# Mutating a minibinder against a Ppx/GppA phosphatase domain-containing protein

The target was a Ppx/GppA phosphatase domain-containing protein.

Target sequence: MNHPDSVLKFSLGLNGLSFEIGNQHIQIEQGLSFVESNSIRHGVIDELAIEKMIYFIEEIIESQPLRNLNISGVAVTSDAAMTQLSELFFSAKKQISRIELEHGFNDFIERLSYYTSQVVPDQLYVFTYFVFVREMMHHLRVEQIQII

Starting binder sequence: MSMKDFASNVQRSEKLFLAALKLGNKNNIKLVKKRIKDFEELEREAKELYKRLKAEEKDPEEKEELEEAYKLALEEIERILRAGRETLKKLEQ

A model of the two together, with the target as the first chain:
Amino acid sequence: MNHPDSVLKFSLGLNGLSFEIGNQHIQIEQGLSFVESNSIRHGVIDELAIEKMIYFIEEIIESQPLRNLNISGVAVTSDAAMTQLSELFFSAKKQISRIELEHGFNDFIERLSYYTSQVVPDQLYVFTYFVFVREMMHHLRVEQIQII
Amino acid sequence: MSMKDFASNVQRSEKLFLAALKLGNKNNIKLVKKRIKDFEELEREAKELYKRLKAEEKDPEEKEELEEAYKLALEEIERILRAGRETLKKLEQ
């Protein structure tokens, strides 16, 4: 007997994505590297890159049965990138609401150069991760992320 | 959501879309078409949000601020839709 909704467990990797809820498992063999290769030019994350990231992430989410998942509004992850994102934008919190995440995303968009200069090139994927998480929360109706 | 928050979100989405429009690249036609549809939906959402918030607000001063924010959101949406449609027309020639 299931409760009304189930918690979404997600992992957003460079080469693959996984989403788990109840007994449903969705594996996607494209990850953050696919989004980056189609969005980022010359190693620069500018407004055009962000717009392209959003587009390709939406294509991934809409092409899968992800929107049919019955989610409780809470998603959990152990992704190291989510911990890094929280350190950059959310004071290293382990629980981040949709509203908090949206405010951080707005700040990021307003100050792209500032934030991208805070990491080494090998860590730029954290910003692609940020865009993906923000789009995931919107399209899958996630209200809170918990870092485990 | 307040009408001001909605208008701010529209402006942010517009800023990102304008970056794509300035490129003028035929590889972006699908993106441009999708964003035009997105902004058409945002126009409907603005009208629905305004109707709901207006019905709930009793303070005349707050009603005036609500209407101003609504008009700004609609003006931004109409402006970006015009730009997007003109760009799409040029790209498909």
């Amino acid at each position: 007997m299931n409760h009304p909704d189930s918690v979404l467990k997600f992992s957003l990797g460079l080469n693959g994505l996984s989403f788990e809820i109840g007994n449903q498992h969705i594996q996607i063999e494209q990850g953050l590297s696919f989004v980056e290769s189609n969005s980022i030019r010359h190693g620069v994350i500018d407004e055009l890159a962000i717009e392209k990231m959003i587009y390709f992430i939406e294509e991934i989410i809409e092409s899968q049965p992800l929107r049919n998942l019955n989610i409780s509004g809470v998603a959990v992850t152990s992704d190291a990138a989510m911990t890094q994102l929280s350190e950059l934008f959310f004071s290293a919190k382990k629980q981040i609401s949709r509203i908090e995440l949206e405010h951080g995303f707005n700040d990021f968009i307003e100050r792209l150069s500032y934030y991208t200069s805070q990491v080494v090139p090998d860590q730029l994927y954290v910003f692609t991760y940020f865009v993906f998480v923000r789009e995931m929360m919107h399209h899958l109706r996630v209200e809170q992320i918990q870092i485990i | 959501m307040s009408m001001k928050d909605f208008a701010s979100n529209v402006q942010r989405s517009e800023k990102l879309f304008l970056a794509a429009l300035k490129l003028g690249n035929k590889n972006n036609i699908k993106l441009v078409k999708k964003r035009i549809k997105d902004f058409e939906e945002l126009e409907r959402e603005a009208k629905e949000l305004y109707k709901r918030l207006k019905a709930e607000e009793k303070d005349p001063e707050e009603k005036e601020e609500l209407e101003e924010a609504y008009k700004l959101a609609l003006e931004e949406i109409e402006r970006i839709l015009r730009a997007g449609r003109e760009t799409l027309k040029k790209l498909e020639q």

All binding outcomes came from computed assessments of modelled structures, not from measurements.

## Round 1: A20→L

A20→L, in the binder's first helix, scored far below the starting design, which served as the initial reference. Alanine had only grazed target L48 and E51, and the leucine variant could not be placed confidently on the target. There may have been too little room for a larger side chain.

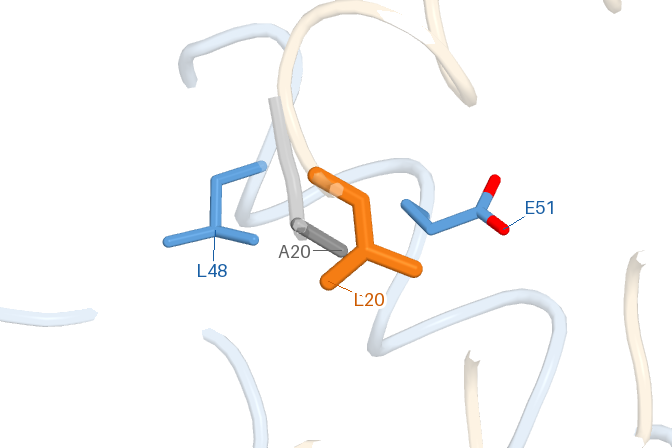
A20→L, with the old side chain gray, the new one orange, and target L48 and E51 blue. Each close-up shows one of several predicted models, with close polar atoms joined by dashes; some don't hold up in repeat predictions, and the text doesn't count them.

## Round 2: K30→F

In the second helix, K30→F was predicted to weaken binding greatly. Lysine had made only marginal contact with target Y55, yet phenylalanine left no reliable binding arrangement. That small contact did not explain so large a loss.

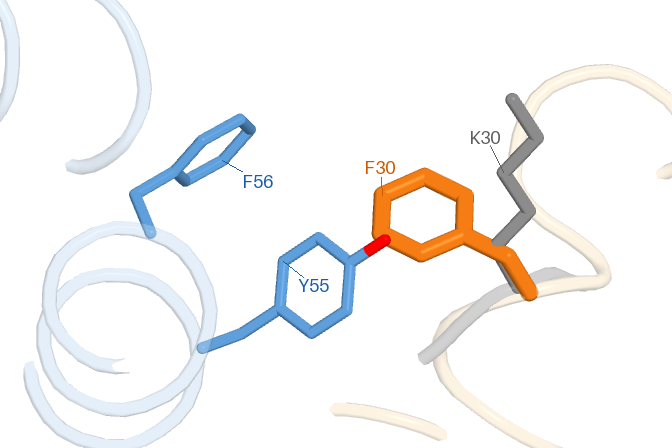
K30→F overlaid on the reference pose, near target Y55 and F56.

## Round 3: L16→R

The first-helix mutation L16→R scored far below the reference. Leucine had rested against target E47, I50, E51 and I109; with arginine, the binder's placement became uncertain. Despite the nearby glutamates, a long, charged side chain probably fitted poorly against the two isoleucines.

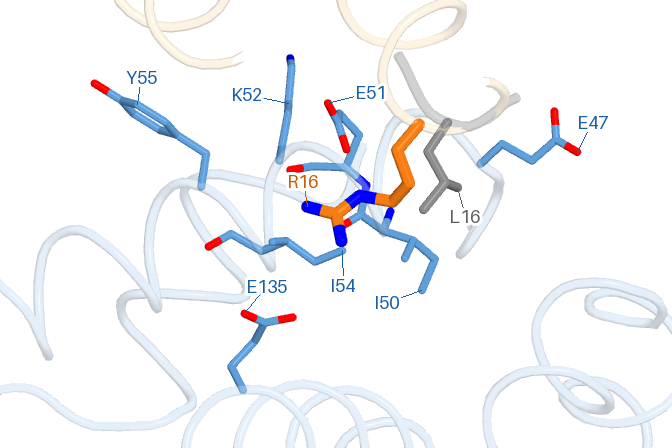
L16→R overlaid on the reference pose, among target residues including E47, I50 and E51.

## Round 4: K30→M

K30→M sharply weakened predicted binding. As with phenylalanine, no dependable complex emerged. Both replacements removed a positive charge, which may have mattered opposite an acidic target surface, although lysine's glancing contact with target Y55 offered no direct evidence.

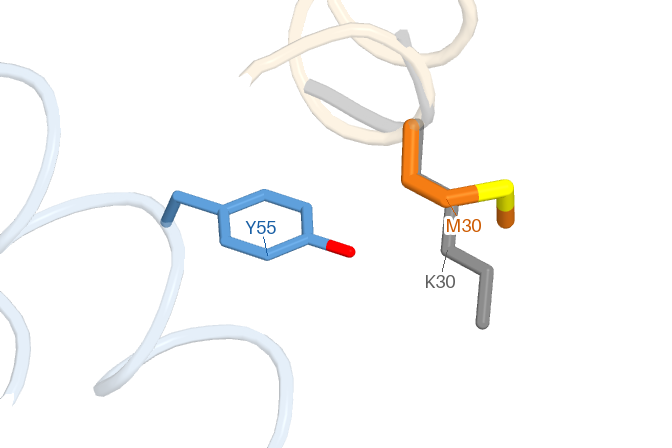
K30→M overlaid on the reference pose, beside target Y55.

## Round 5: R35→Y

With R35→Y in its second helix, the binder scored far below the reference. Arginine had lain against target E51 and formed salt bridges with E51 and E58. The variant had no convincing pose, plausibly because neutral tyrosine could not replace those charge pairs.

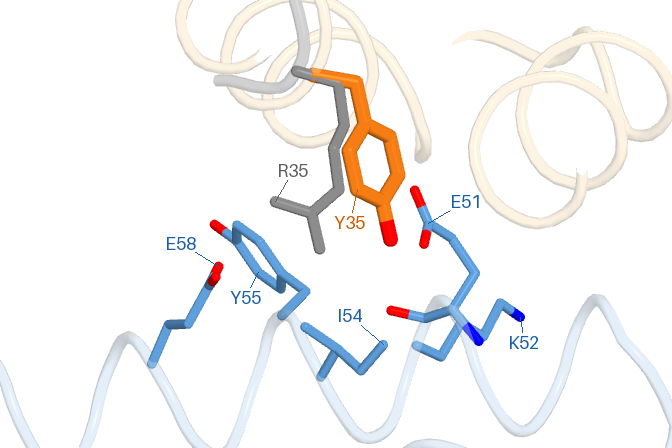
R35→Y overlaid on the reference pose, with target residues including E51, Y55 and E58.

## Round 6: S8→F

S8→F, in the first helix, was predicted to strengthen binding, and this variant became the reference. Serine had made no consistent target contact, whereas phenylalanine packed against target N106. The added surface apparently outweighed the loss of packing between binder R12 and that same asparagine.

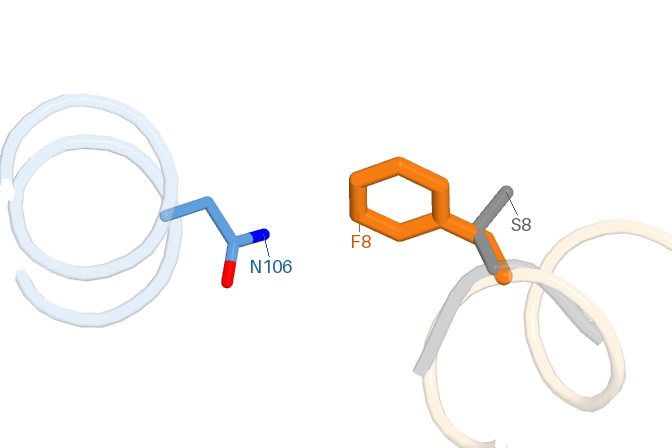
S8→F beside target N106.

## Round 7: R35→E

R35→E scored far below the new reference and left the binding mode unresolved. It put a negative charge where arginine had paired with target E51 and E58, probably turning attraction into repulsion. Together with the tyrosine result, this suggested that the position needed its positive charge.

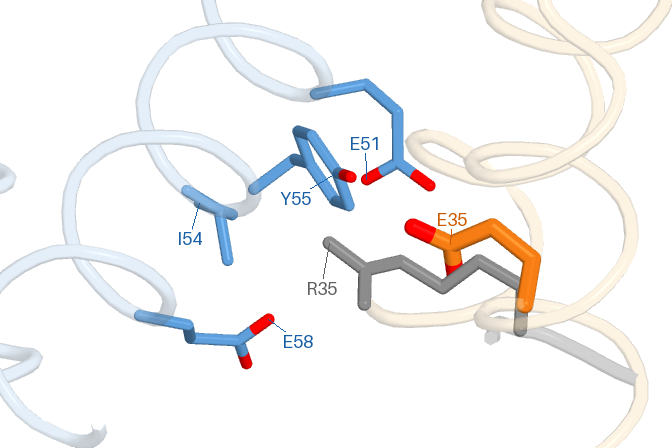
R35→E overlaid on the reference pose, near target E51, I54, Y55 and E58.

## Round 8: A19→T

Predicted binding weakened greatly with A19→T. This first-helix alanine had sat against target E47 and L48, while the threonine variant could not be positioned reliably. Threonine's branched side chain may have crowded the contact or suited the helix less well.

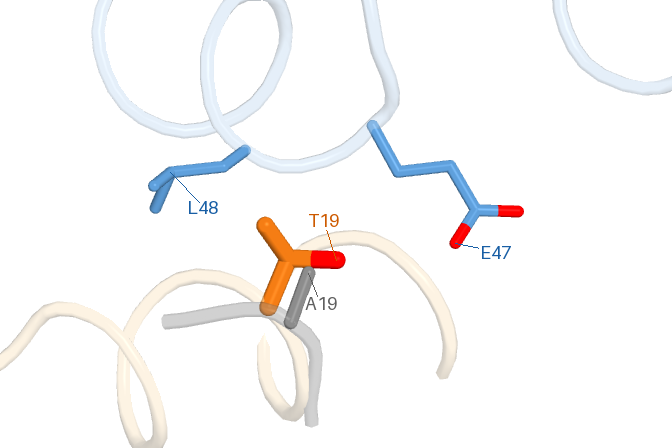
A19→T overlaid on the reference pose, beside target E47 and L48.

## Round 9: F8→L

F8→L scored about level with the reference, so F8 stayed. Leucine only brushed target N106, but binder N9 gained a hydrogen bond to that residue and binder R12 regained packing against it. Binder D5 also hydrogen-bonded to target H103, while binder K34 lost its salt bridge to target E58. These shifts may have balanced out.

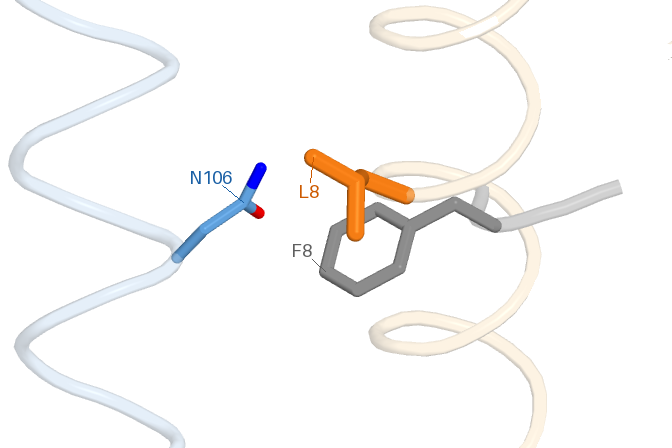
F8→L next to target N106.

## Round 10: G24→V

The loop mutation G24→V scored above the reference and was carried forward alongside F8. Glycine had lacked a steady target contact, and valine touched target L48 only lightly.

More changed elsewhere. Binder N9 gained packing against target E102. Binder R12 traded its salt bridge to target E102 for one to E110, exchanged its hydrogen bond to target N106 for packing, and no longer lay near the positive charge of target R134. The benefit may have come from this rearrangement more than from valine's own contact.

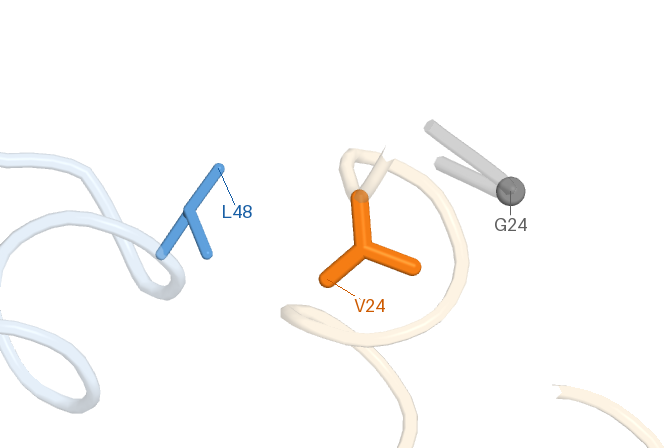
G24→V near target L48, with the old binder overlaid on the new pose.

## Round 11: R12→V

R12→V was predicted to strengthen binding and joined F8 and V24 in the reference. From the first helix, arginine had contacted target N106 and E110, forming a salt bridge with the latter. Valine instead nestled against target E102, F105 and N106.

Binder M1, D5 and F8 gained packing with target R98, I99 and E102, respectively, although binder K34 lost packing with target E58. A compact side chain seemingly let the start of the helix settle closer to the target.

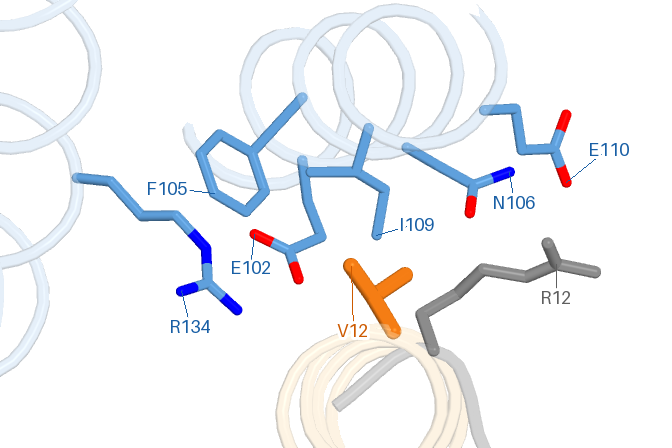
R12→V among target E102, F105, N106, I109, E110 and R134.

## Round 12: V12→T

V12→T left predicted binding essentially unchanged, and valine was retained. The similarly shaped threonine kept the contacts with target E102, F105 and N106 and added a hydrogen bond to N106, while binder K15 lost packing against target I109. Shape appeared to matter more here than polarity.

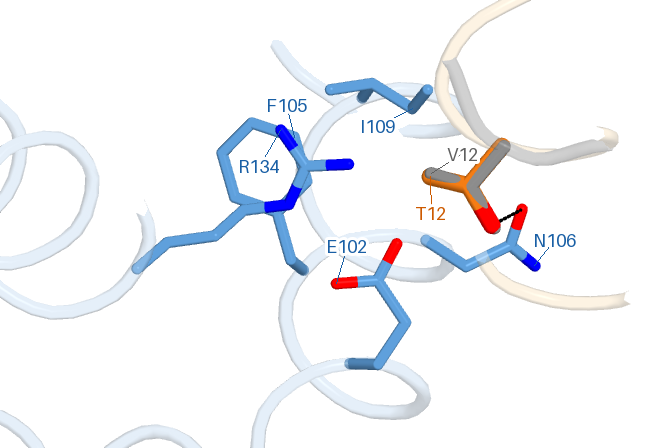
V12→T with target residues including E102, F105 and N106.

## Round 13: F17→L

The F17→L variant scored far below the reference. In the first helix, phenylalanine had leaned on target E51; leucine gave no trustworthy pose. That contact alone hardly explained the drop, so the ring may also have supported the binder's own fold.

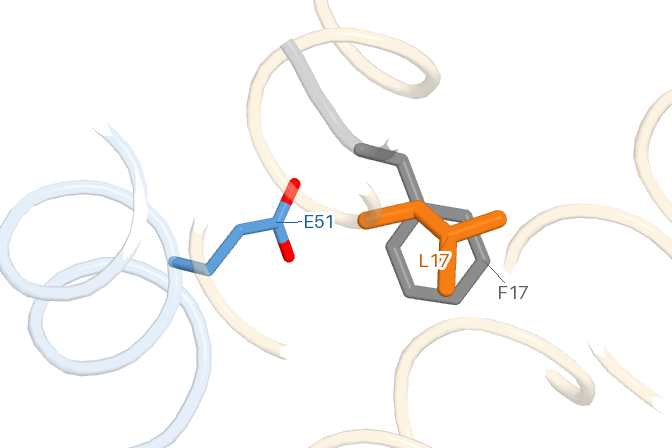
F17→L overlaid on the reference pose, beside target E51.

## Round 14: N28→Y

N28→Y, in the binder's loop, was predicted to weaken binding and was not kept. Tyrosine preserved asparagine's packing against target L48 and also reached K52, but binder N9 lost its hydrogen bond to target E102. Extra bulk in the loop may have disturbed the fit elsewhere.

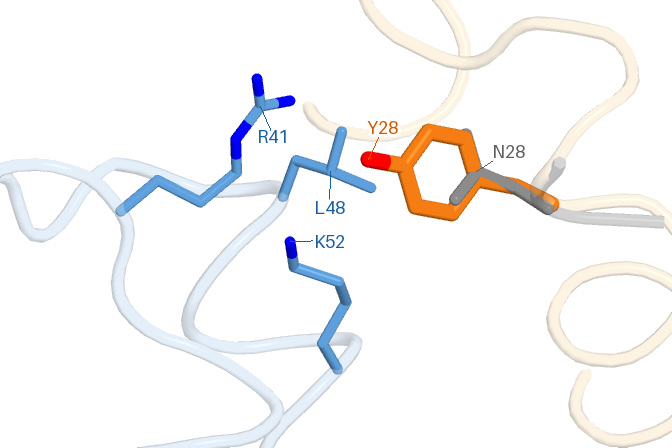
N28→Y near target R41, L48 and K52.

## Round 15: L23→K

L23→K scored roughly the same as the reference, which kept its leucine. That first-helix residue had packed against target D46 and L48. Lysine held the L48 contact and formed salt bridges with target D46 and E47, whose benefit was perhaps offset by the cost of stripping water from the charges.

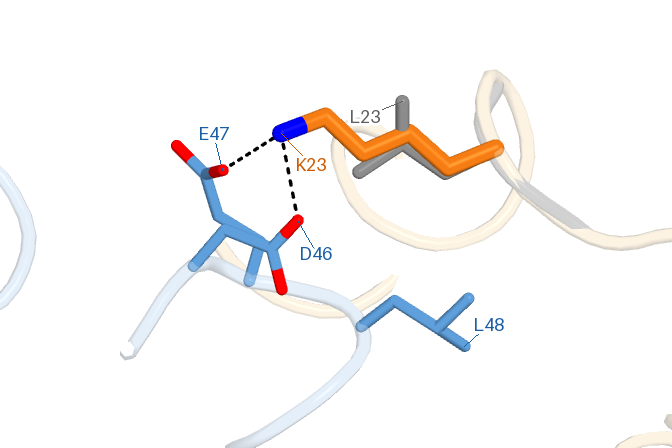
L23→K beside target D46, E47 and L48.

## The final design: S8→F, R12→V and G24→V

The best design in the series was the reference from round 11. With these three mutations, it scored far above the start and had a confidently predicted interface.

Final binder sequence: MSMKDFAFNVQVSEKLFLAALKLVNKNNIKLVKKRIKDFEELEREAKELYKRLKAEEKDPEEKEELEEAYKLALEEIERILRAGRETLKKLEQ

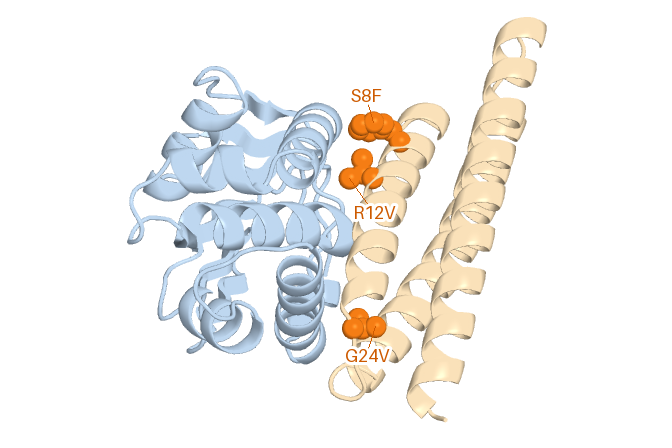
The final complex, with the target pale blue, the binder pale orange, and side chains that differ from the start as orange spheres.

## What this target wanted from a binder

Along the binder's first helix, the predictions favored a sizeable hydrophobic residue at position 8 (phenylalanine or leucine) near target N106, and a compact, branched one at 12 (valine or threonine) against target E102, F105 and N106. They also favored keeping binder L16 against target I50 and I109, F17 against target E51, and small alanines at 19 and 20. Position 23 accepted leucine or lysine.

In the binder's loop, valine was preferred to glycine at 24, and asparagine to tyrosine at 28. In its second helix, the predictions favored positive side chains: R35, facing the target's glutamates, and K30, for less evident reasons.

The changes to avoid, as modelled, were added bulk at binder positions 19, 20 and 28, arginine at 16, loss of the ring at 17, and removal of the positive charge at 30 or 35.